# Designing a nanobody against an acyl carrier protein

The surface this nanobody covers, on an acyl carrier protein from Propionibacteriales, is mostly helical and strongly acidic. Aspartates and glutamates surround a hydrophobic patch of leucine, alanine and tryptophan.

Target sequence: MTGNSRQLIALLRAVARLALPAADQEAYLAGIGVGDLADELALDLEDAPQLGVQLGLTQAELDLLTTIDQHLEQMSGPGNEKLWRGPALHTDERWAEVRQLARQFLFLQGQ

Starting nanobody: QVQLQESGGGLVQAGGSLRLSCAASGNSISKYSMGWYRQAPGKEREFVAAITRYGRLRYADSVKGRFTISRDNAKNTVYLQMNSLKPEDTAVYYCASLKGVYWGQGTQVTVSS

Modelled complex:
């Protein structure tokens, strides 16, 4: 597998995790041994906009990655600790928004 | 692009303390989860500590309770406070993004018995 192919697969897997229903996100987190610590859903997206440019994604795909990254950044920082735990995945509209954007990105990739 | 430069390494006696700094330039590190890794001669590079962009702290079992990672986004800098140092902590210490895309050049820490 070439370096670009491996990077694209890793990016798609990272976006797919953000697109999962909340219960499946919790199952994923438990399965990798981090309990309900939701940070792990987003760690591989930290360079996603720049990586997308390198991989030649379309402008629409790049805009979605940038928007997802902006949402995750606004969800970060002091005072937002509970947002990154399992209950918030089910209840906070910001996770629902990220999930919607992730699903939209994956739809564009499937075309 | 982010460039990382470590400092604060040196020679210290067992039981002593050092504070490593990782200065970043080129872009803000607030968007990245950052970590410290180390490599002793003849060994593979190993994880030491991380601070996620979301505020979570993670430590290798071998350093938990002795080392503290922190960041100061205003100074674009990550720190590793190392207390109760042991000869086994002797290594080159690297600052890096957790995805491994950006790496510093390393700073030597030597702990004498």
């Amino acid at each position: 597998m070439t370096g670009n192919s491996r990077q694209l697969i890793a990016l798609l897997r990272a976006v797919a995790r953000l697109a999962l229903p909340a219960a499946d996100q919790e199952a994923y987190l438990a399965g990798i041994g981090v309990g309900d610590l939701a940070d792990e859903l987003a760690l591989d997206l930290e360079d996603a906009p720049q990586l997308g440019v390198q991989l030649g994604l379309t402008q629409a795909e790049l805009d979605l990655l940038t928007t997802i990254d902006q949402h995750l950044e606004q969800m970060s920082g002091p005072g937002n600790e509970k947002l990154w735990r399992g209950p918030a995945l089910h209840t906070d509209e910001r996770w629902a928004e990220v999930r919607q954007l992730a699903r939209q990105f994956l739809f564009l990739q499937g075309q | 692009q982010v460039q990382l430069q470590e400092s604060g390494g040196g020679l210290v006696q067992a039981g002593g303390s050092l504070r490593l700094s990782c200065a970043a330039s080129g872009n803000s590190i607030s968007k990245y989860s950052m970590g410290w890794y180390r490599q002793a001669p003849g060994k593979e590079r190993e994880f030491v500590a991380a601070i996620t962009r979301y505020g979570r702290l993670r430590y290798a079992d071998s350093v938990k309770g002795r080392f503290t990672i922190s960041r100061d986004n205003a100074k674009n800098t990550v720190y590793l406070q190392m207390n109760s140092l042991k000869p086994e902590d002797t290594a080159v210490y690297y600052c890096a993004s957790l995805k491994g895309v950006y790496w510093g050049q390393g700073t030597q820490v030597t702990v004498s018995s």

Residues are numbered sequentially along each chain, not by an antibody scheme. None of these binders has been made or tested, so all structures and binding effects are predictions. Each mutant is built on the best design so far, the incumbent, and compared with it. Mutations always refer to the binder.

## 1. Tyr54Leu + Tyr102Asn

Tyr54, in CDR2, rests against target Asp39, Ala42, Leu43, Leu72 and Trp84 and hydrogen-bonds to the Ala42 backbone. Tyr102, in CDR3, has no lasting target contact.

In complex with the target, this mutant is predicted to have lower affinity. It cannot be placed reliably, so its contacts are unknown. Leucine probably fills the hydrophobic patch less well than a broad ring, though Tyr102Asn may contribute.

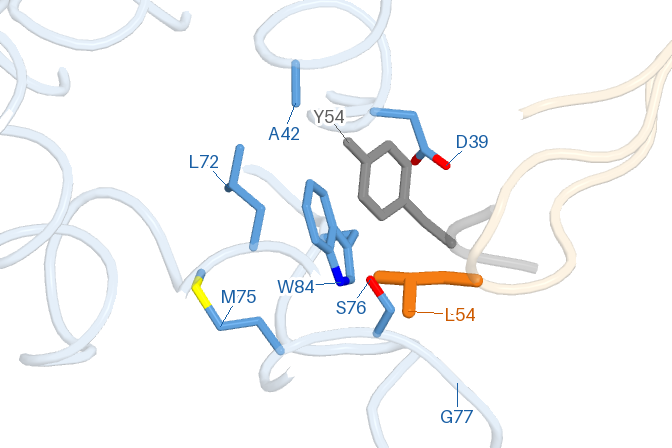
Tyr54Leu laid onto the incumbent's pose near target Ala42, Leu72 and Trp84, with the old side chain gray, the new one orange and target residues blue. Only one of the repeated predictions is pictured each time, with dashes for its possible hydrogen bonds; the text follows the consensus of the predictions, so the two can differ.

## 2. Tyr54Phe + Lys99Arg

Tyr54 again starts on the hydrophobic patch, while Lys99, in CDR3, leans on target Asp44.

What follows for binding is a predicted impairment, with no dependable pose. Arginine keeps the charge at 99, so suspicion falls on phenylalanine, which is shorter than tyrosine and has no polar group. The pair does not separate the two effects.

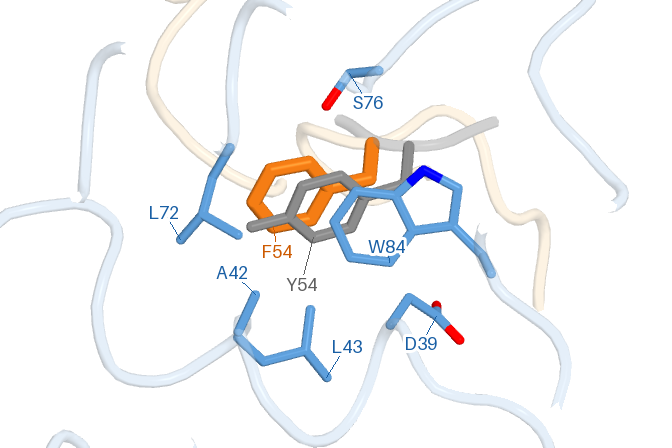
Tyr54Phe beside target Ala42, Leu43, Leu72 and Trp84.

## 3. Arg53Phe

Arg53, in CDR2, lies against target Glu46 and forms a salt bridge with Asp69.

The mutant is expected to be less able to bind, and its placement is uncertain. Phenylalanine cannot form the salt bridge, and a nonpolar ring is probably a poor neighbor for these carboxylates.

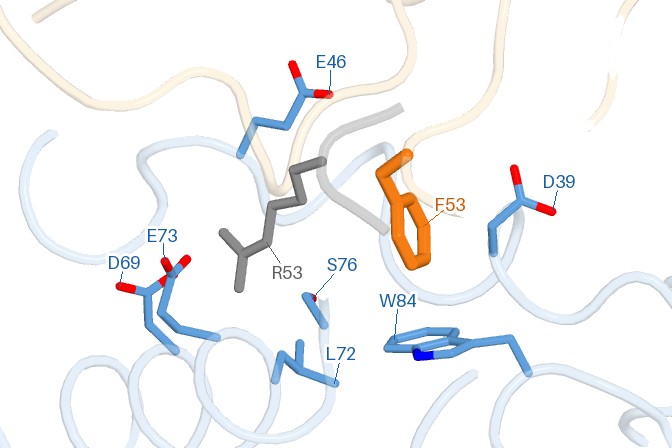
Arg53Phe among target Glu46, Asp69 and Glu73.

## 4. Ser33Lys

Ser33, in CDR1, hydrogen-bonds to target Glu46 through both its backbone and its side chain.

In a word, the prediction is worse, and no clear binding arrangement emerges. A positive charge looks attractive beside a glutamate, but serine works at very short range. A long side chain probably disturbs that close fit.

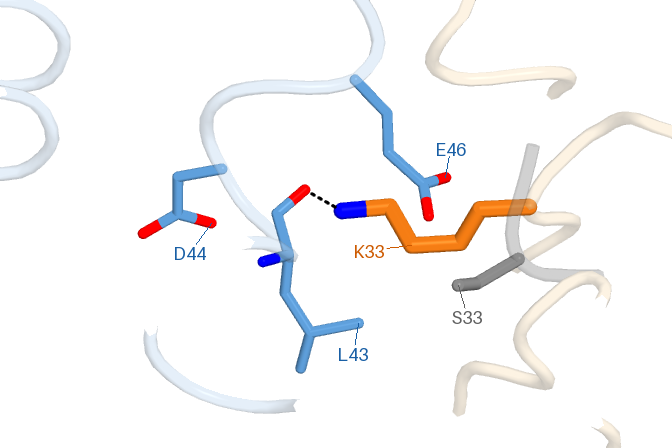
Ser33Lys near target Leu43, Asp44 and Glu46.

## 5. Tyr54Arg

Tyr54 covers the patch formed by target Ala42, Leu43, Leu72 and Trp84.

The change is computed to reduce affinity and leaves the pose unresolved. Although the target is acidic overall, this spot is largely nonpolar, and a flexible, charged side chain likely suits it less than a ring.

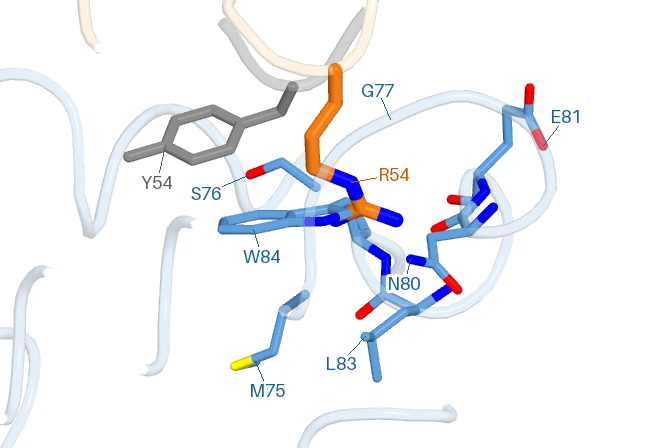
Tyr54Arg laid onto the incumbent's pose near target Ser76, Glu81 and Trp84.

## 6. Met34Ile + Arg56Met

Met34, in CDR1, makes no consistent target contact. Arg56, in CDR2, touches target Leu37 and forms a salt bridge with Asp39, but also sits close to the target's positively charged Arg85.

The modelled result is enhanced binding, and this mutant becomes the incumbent. Met56 nestles against target Asp39, Glu81 and Trp84, while Ile34 stays out of contact. Binder Arg58 takes up a salt bridge with Asp39, and binder Tyr32 loses its packing against target Asp47. Methionine plausibly relieves charge repulsion while adding nonpolar contact, although an indirect effect of Ile34 cannot be excluded.

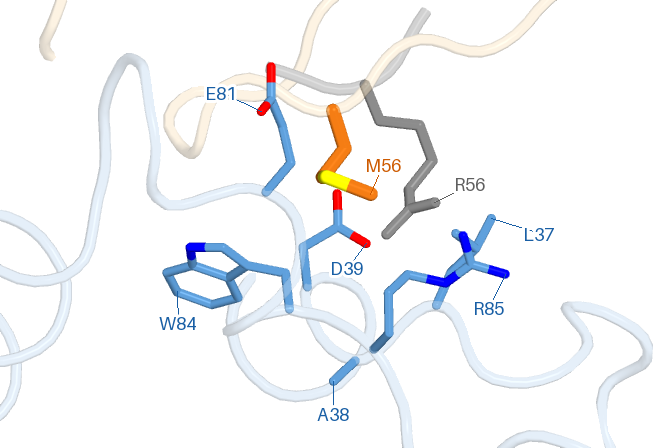
Arg56Met beside target Asp39, Glu81, Trp84 and Arg85.

## 7. Arg58Phe + Lys99Asp

Arg58, just past the tip of CDR2, touches target Leu37 and pairs with Asp39 and Glu40. Lys99 now hydrogen-bonds to the backbone of target Asp44.

This mutant is expected to be far less able to bind, and it has no trustworthy pose. It removes two positive charges and adds a negative one opposite an acidic surface, so either mutation could be damaging.

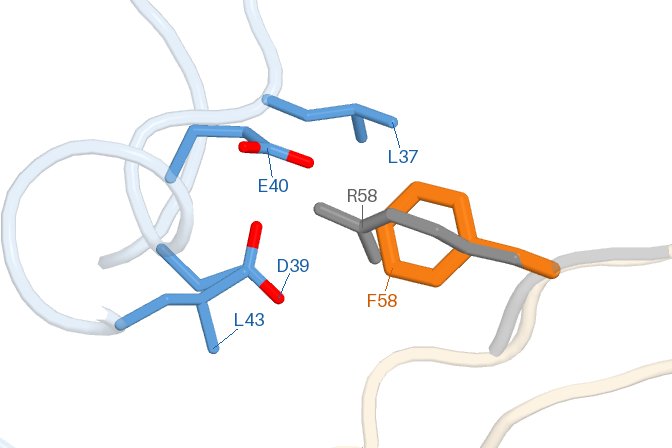
Arg58Phe laid onto the incumbent's pose near target Leu37, Asp39 and Glu40.

## 8. Tyr54Phe + Met56Tyr

Tyr54 holds its patch and now also reaches target Ser76. Met56 lies against target Asp39, Glu81 and Trp84.

The predicted verdict is much worse, with no settled position on the target. Phenylalanine again trims the side chain at 54, while a rigid ring at 56 may not fit where flexible methionine does. Their shares of the loss are unknown.

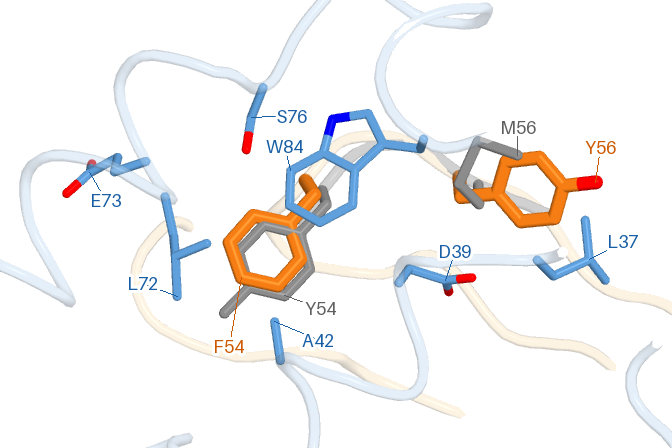
Tyr54Phe + Met56Tyr near target Asp39, Ala42, Leu72 and Trp84.

## 9. Tyr32Leu + Ser33Glu

In CDR1, Tyr32 only grazes target Glu46, whereas Ser33 is hydrogen-bonded to it.

The pair is predicted to reduce affinity sharply, and the complex cannot be modelled with confidence. Ser33Glu is the likelier cause, because it replaces a small hydrogen-bond donor with a longer side chain that would repel Glu46.

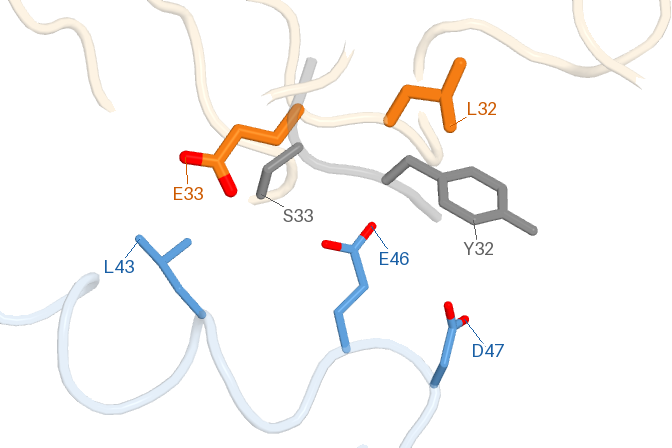
Tyr32Leu + Ser33Glu facing target Leu43, Glu46 and Asp47.

## 10. Tyr54Trp + Lys99Arg

Tyr54 spans the hydrophobic patch and bonds to the backbone of target Ala42. Lys99 bonds to the backbone of target Asp44.

The computed effect is enhanced binding, making this the new incumbent. Trp54 contacts target Ala42, Leu43, Glu46, Leu72, Ser76 and Trp84, while Arg99 merely brushes Leu43. Binder Leu98 now meets Leu43, and binder Thr52 lets go of it.

Both backbone hydrogen bonds are gone, so neither is indispensable. The same Lys99Arg accompanied a predicted loss when paired with Tyr54Phe, which favors tryptophan over phenylalanine at 54, probably because its larger ring covers the patch better.

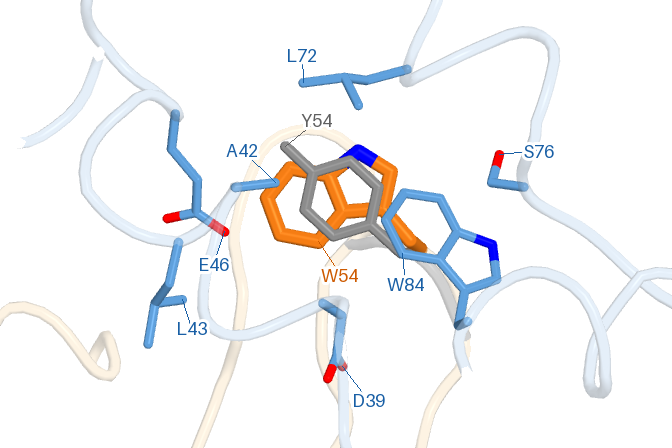
Tyr54Trp against target Ala42, Leu43, Glu46, Leu72 and Trp84.

## 11. Trp54Ile + Arg99Tyr

Trp54 stretches across the hydrophobic patch, and Arg99 makes glancing contact with target Leu43.

This mutant is predicted to leave the binder much less able to bind, and no reliable pose is found. Isoleucine, like leucine, probably offers too little surface at 54. Losing a positive charge near the target's acids may add to the cost.

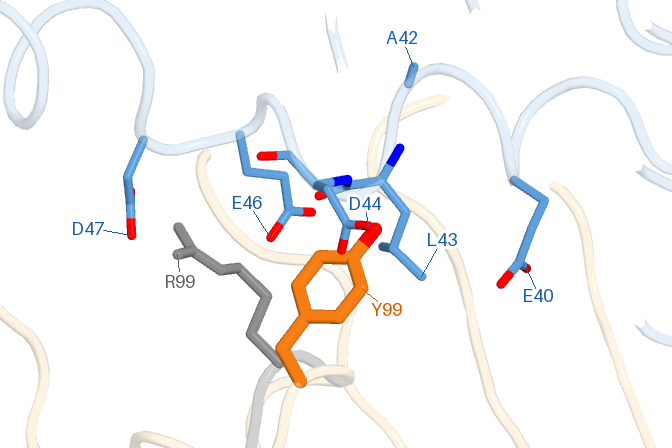
Arg99Tyr laid onto the incumbent's pose near target Glu40, Leu43 and Asp44.

## 12. Tyr32Asn + Leu98Met

Tyr32 is at the fringe of target Glu46, and Leu98, in CDR3, rests on target Leu43.

In a word, the prediction is neutral, so the incumbent stays. Asn32 skims Glu46 just as tyrosine does, and Met98 keeps the Leu43 contact. Position 32 appears to contribute little, and either nonpolar side chain seems adequate at 98.

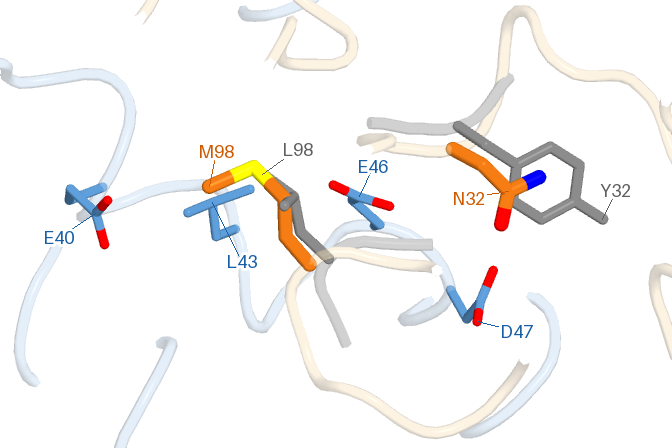
Tyr32Asn + Leu98Met near target Leu43, Glu46 and Asp47.

## 13. Ser97Arg

Ser97, at the base of CDR3, has no persistent contact with the target.

This is a predicted affinity-enhancing change, and the mutant takes over as incumbent. Arg97 forms salt bridges with target Glu46 and Asp47. As the only mutation, it earns the credit: its length probably carries a positive charge to acids that serine cannot reach, without sacrificing an existing contact.

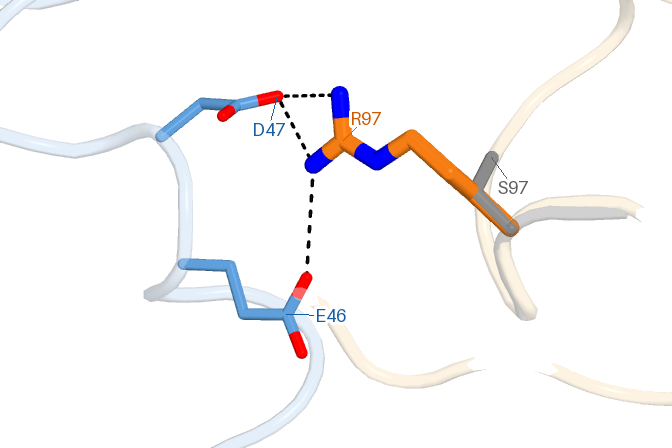
Ser97Arg with target Glu46 and Asp47.

## 14. Thr52Ser + Arg53Asp

Thr52, in CDR2, presses against target Asp39 and hydrogen-bonds to it. Arg53 lies along target Glu46 and now pairs with both Asp69 and Glu73.

A severe impairment of binding is predicted, and the pose becomes doubtful. Serine keeps a hydroxyl at 52, so the charge reversal at 53 is the stronger suspect, turning attraction into repulsion. The lost threonine methyl may matter too.

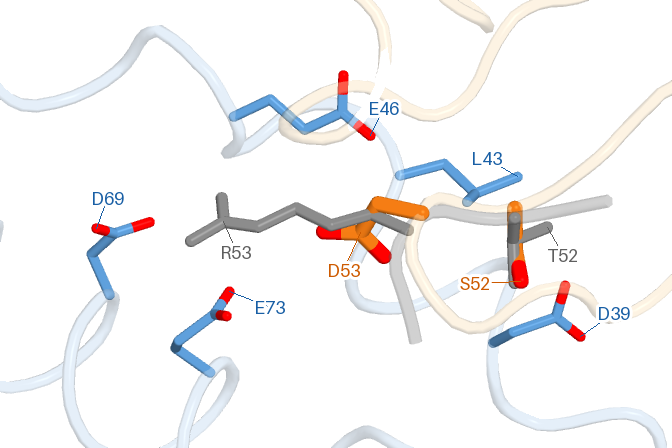
Thr52Ser + Arg53Asp near target Asp39, Glu46, Asp69 and Glu73.

## 15. Trp54His + Arg99Lys

Trp54 occupies the hydrophobic patch. In the current incumbent, Arg99 forms salt bridges with target Glu40 and Asp44 and rests on Leu43.

The mutant is expected to be far less able to bind. Lys99 preserves arginine's contacts. His54 still touches target Ala42, Leu72 and Trp84 and adds hydrogen bonds to Ser76 and, backbone to backbone, Gly77, but it loses Leu43 and Glu46. Binder Thr52 also stops packing against target Asp39. The smaller ring is the likely cause, which suggests that new hydrogen bonds do not make up for lost coverage here.

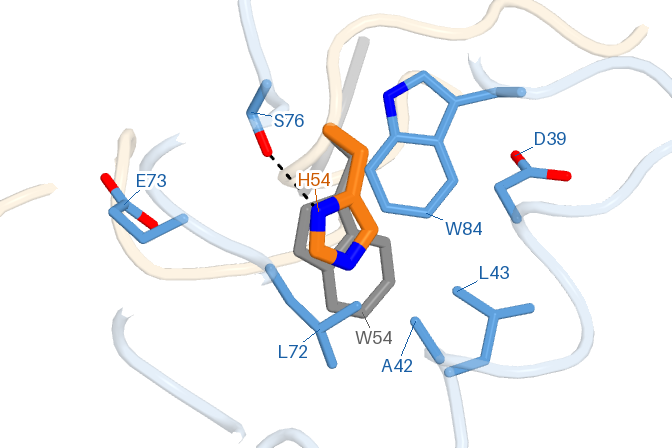
Trp54His near target Ala42, Leu43, Leu72, Ser76 and Trp84.

## 16. Met56Ile + Arg58Leu

Met56 contacts target Asp39, Glu81 and Trp84. Arg58 touches target Leu37 and bridges to Asp39 and Glu40.

The predicted verdict is much worse, and the binder cannot be positioned with confidence. Leucine cannot replace the salt bridges, and branched isoleucine may lack methionine's reach. Either could account for the loss.

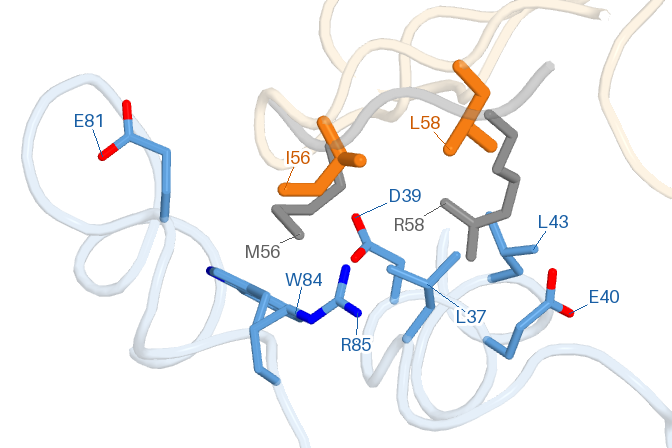
Met56Ile + Arg58Leu near target Leu37, Asp39, Glu40, Glu81 and Trp84.

## What this target wants from a binder

The best design is mutant 13, which carries Met34Ile + Tyr54Trp + Arg56Met + Ser97Arg + Lys99Arg. It is predicted to bind far better than the starting nanobody, though confidence in its modelled interface is only moderate.

Final sequence: QVQLQESGGGLVQAGGSLRLSCAASGNSISKYSIGWYRQAPGKEREFVAAITRWGMLRYADSVKGRFTISRDNAKNTVYLQMNSLKPEDTAVYYCARLRGVYWGQGTQVTVSS

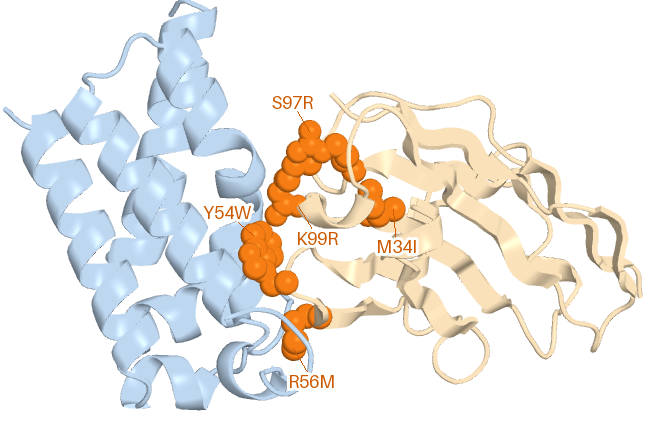
The final complex, with the target pale blue, the binder pale orange and side chains that differ from the start as orange spheres.

The predictions favor a nonpolar center ringed by positive charge. At binder position 54 they favor a large aromatic, best of all tryptophan, over target Ala42, Leu43, Leu72 and Trp84. Beside it they favor flexible, uncharged methionine at 56, near target Trp84 and Arg85, and leucine or methionine at 98, on Leu43.

Around that center, they favor arginine at 53 for target Asp69 and Glu73, at 58 for Asp39 and Glu40, and at 97 for Glu46 and Asp47. Position 99 suits a positive side chain facing target Glu40 and Asp44. Small hydroxyl-bearing residues supply the close hydrogen bonds, Ser33 to target Glu46 and Thr52 to target Asp39, while position 32 appears tolerant. The evidence at 52, 56, 58, 98 and 99 comes only from paired mutations and is less firm.

The predictions argue against smaller or charged side chains at 54, long ones at 33, and nonpolar or acidic replacements for the ring of arginines. Positive charge appears useful where it can reach an acid without crowding a close contact, intruding on the hydrophobic patch or approaching the target's Arg85.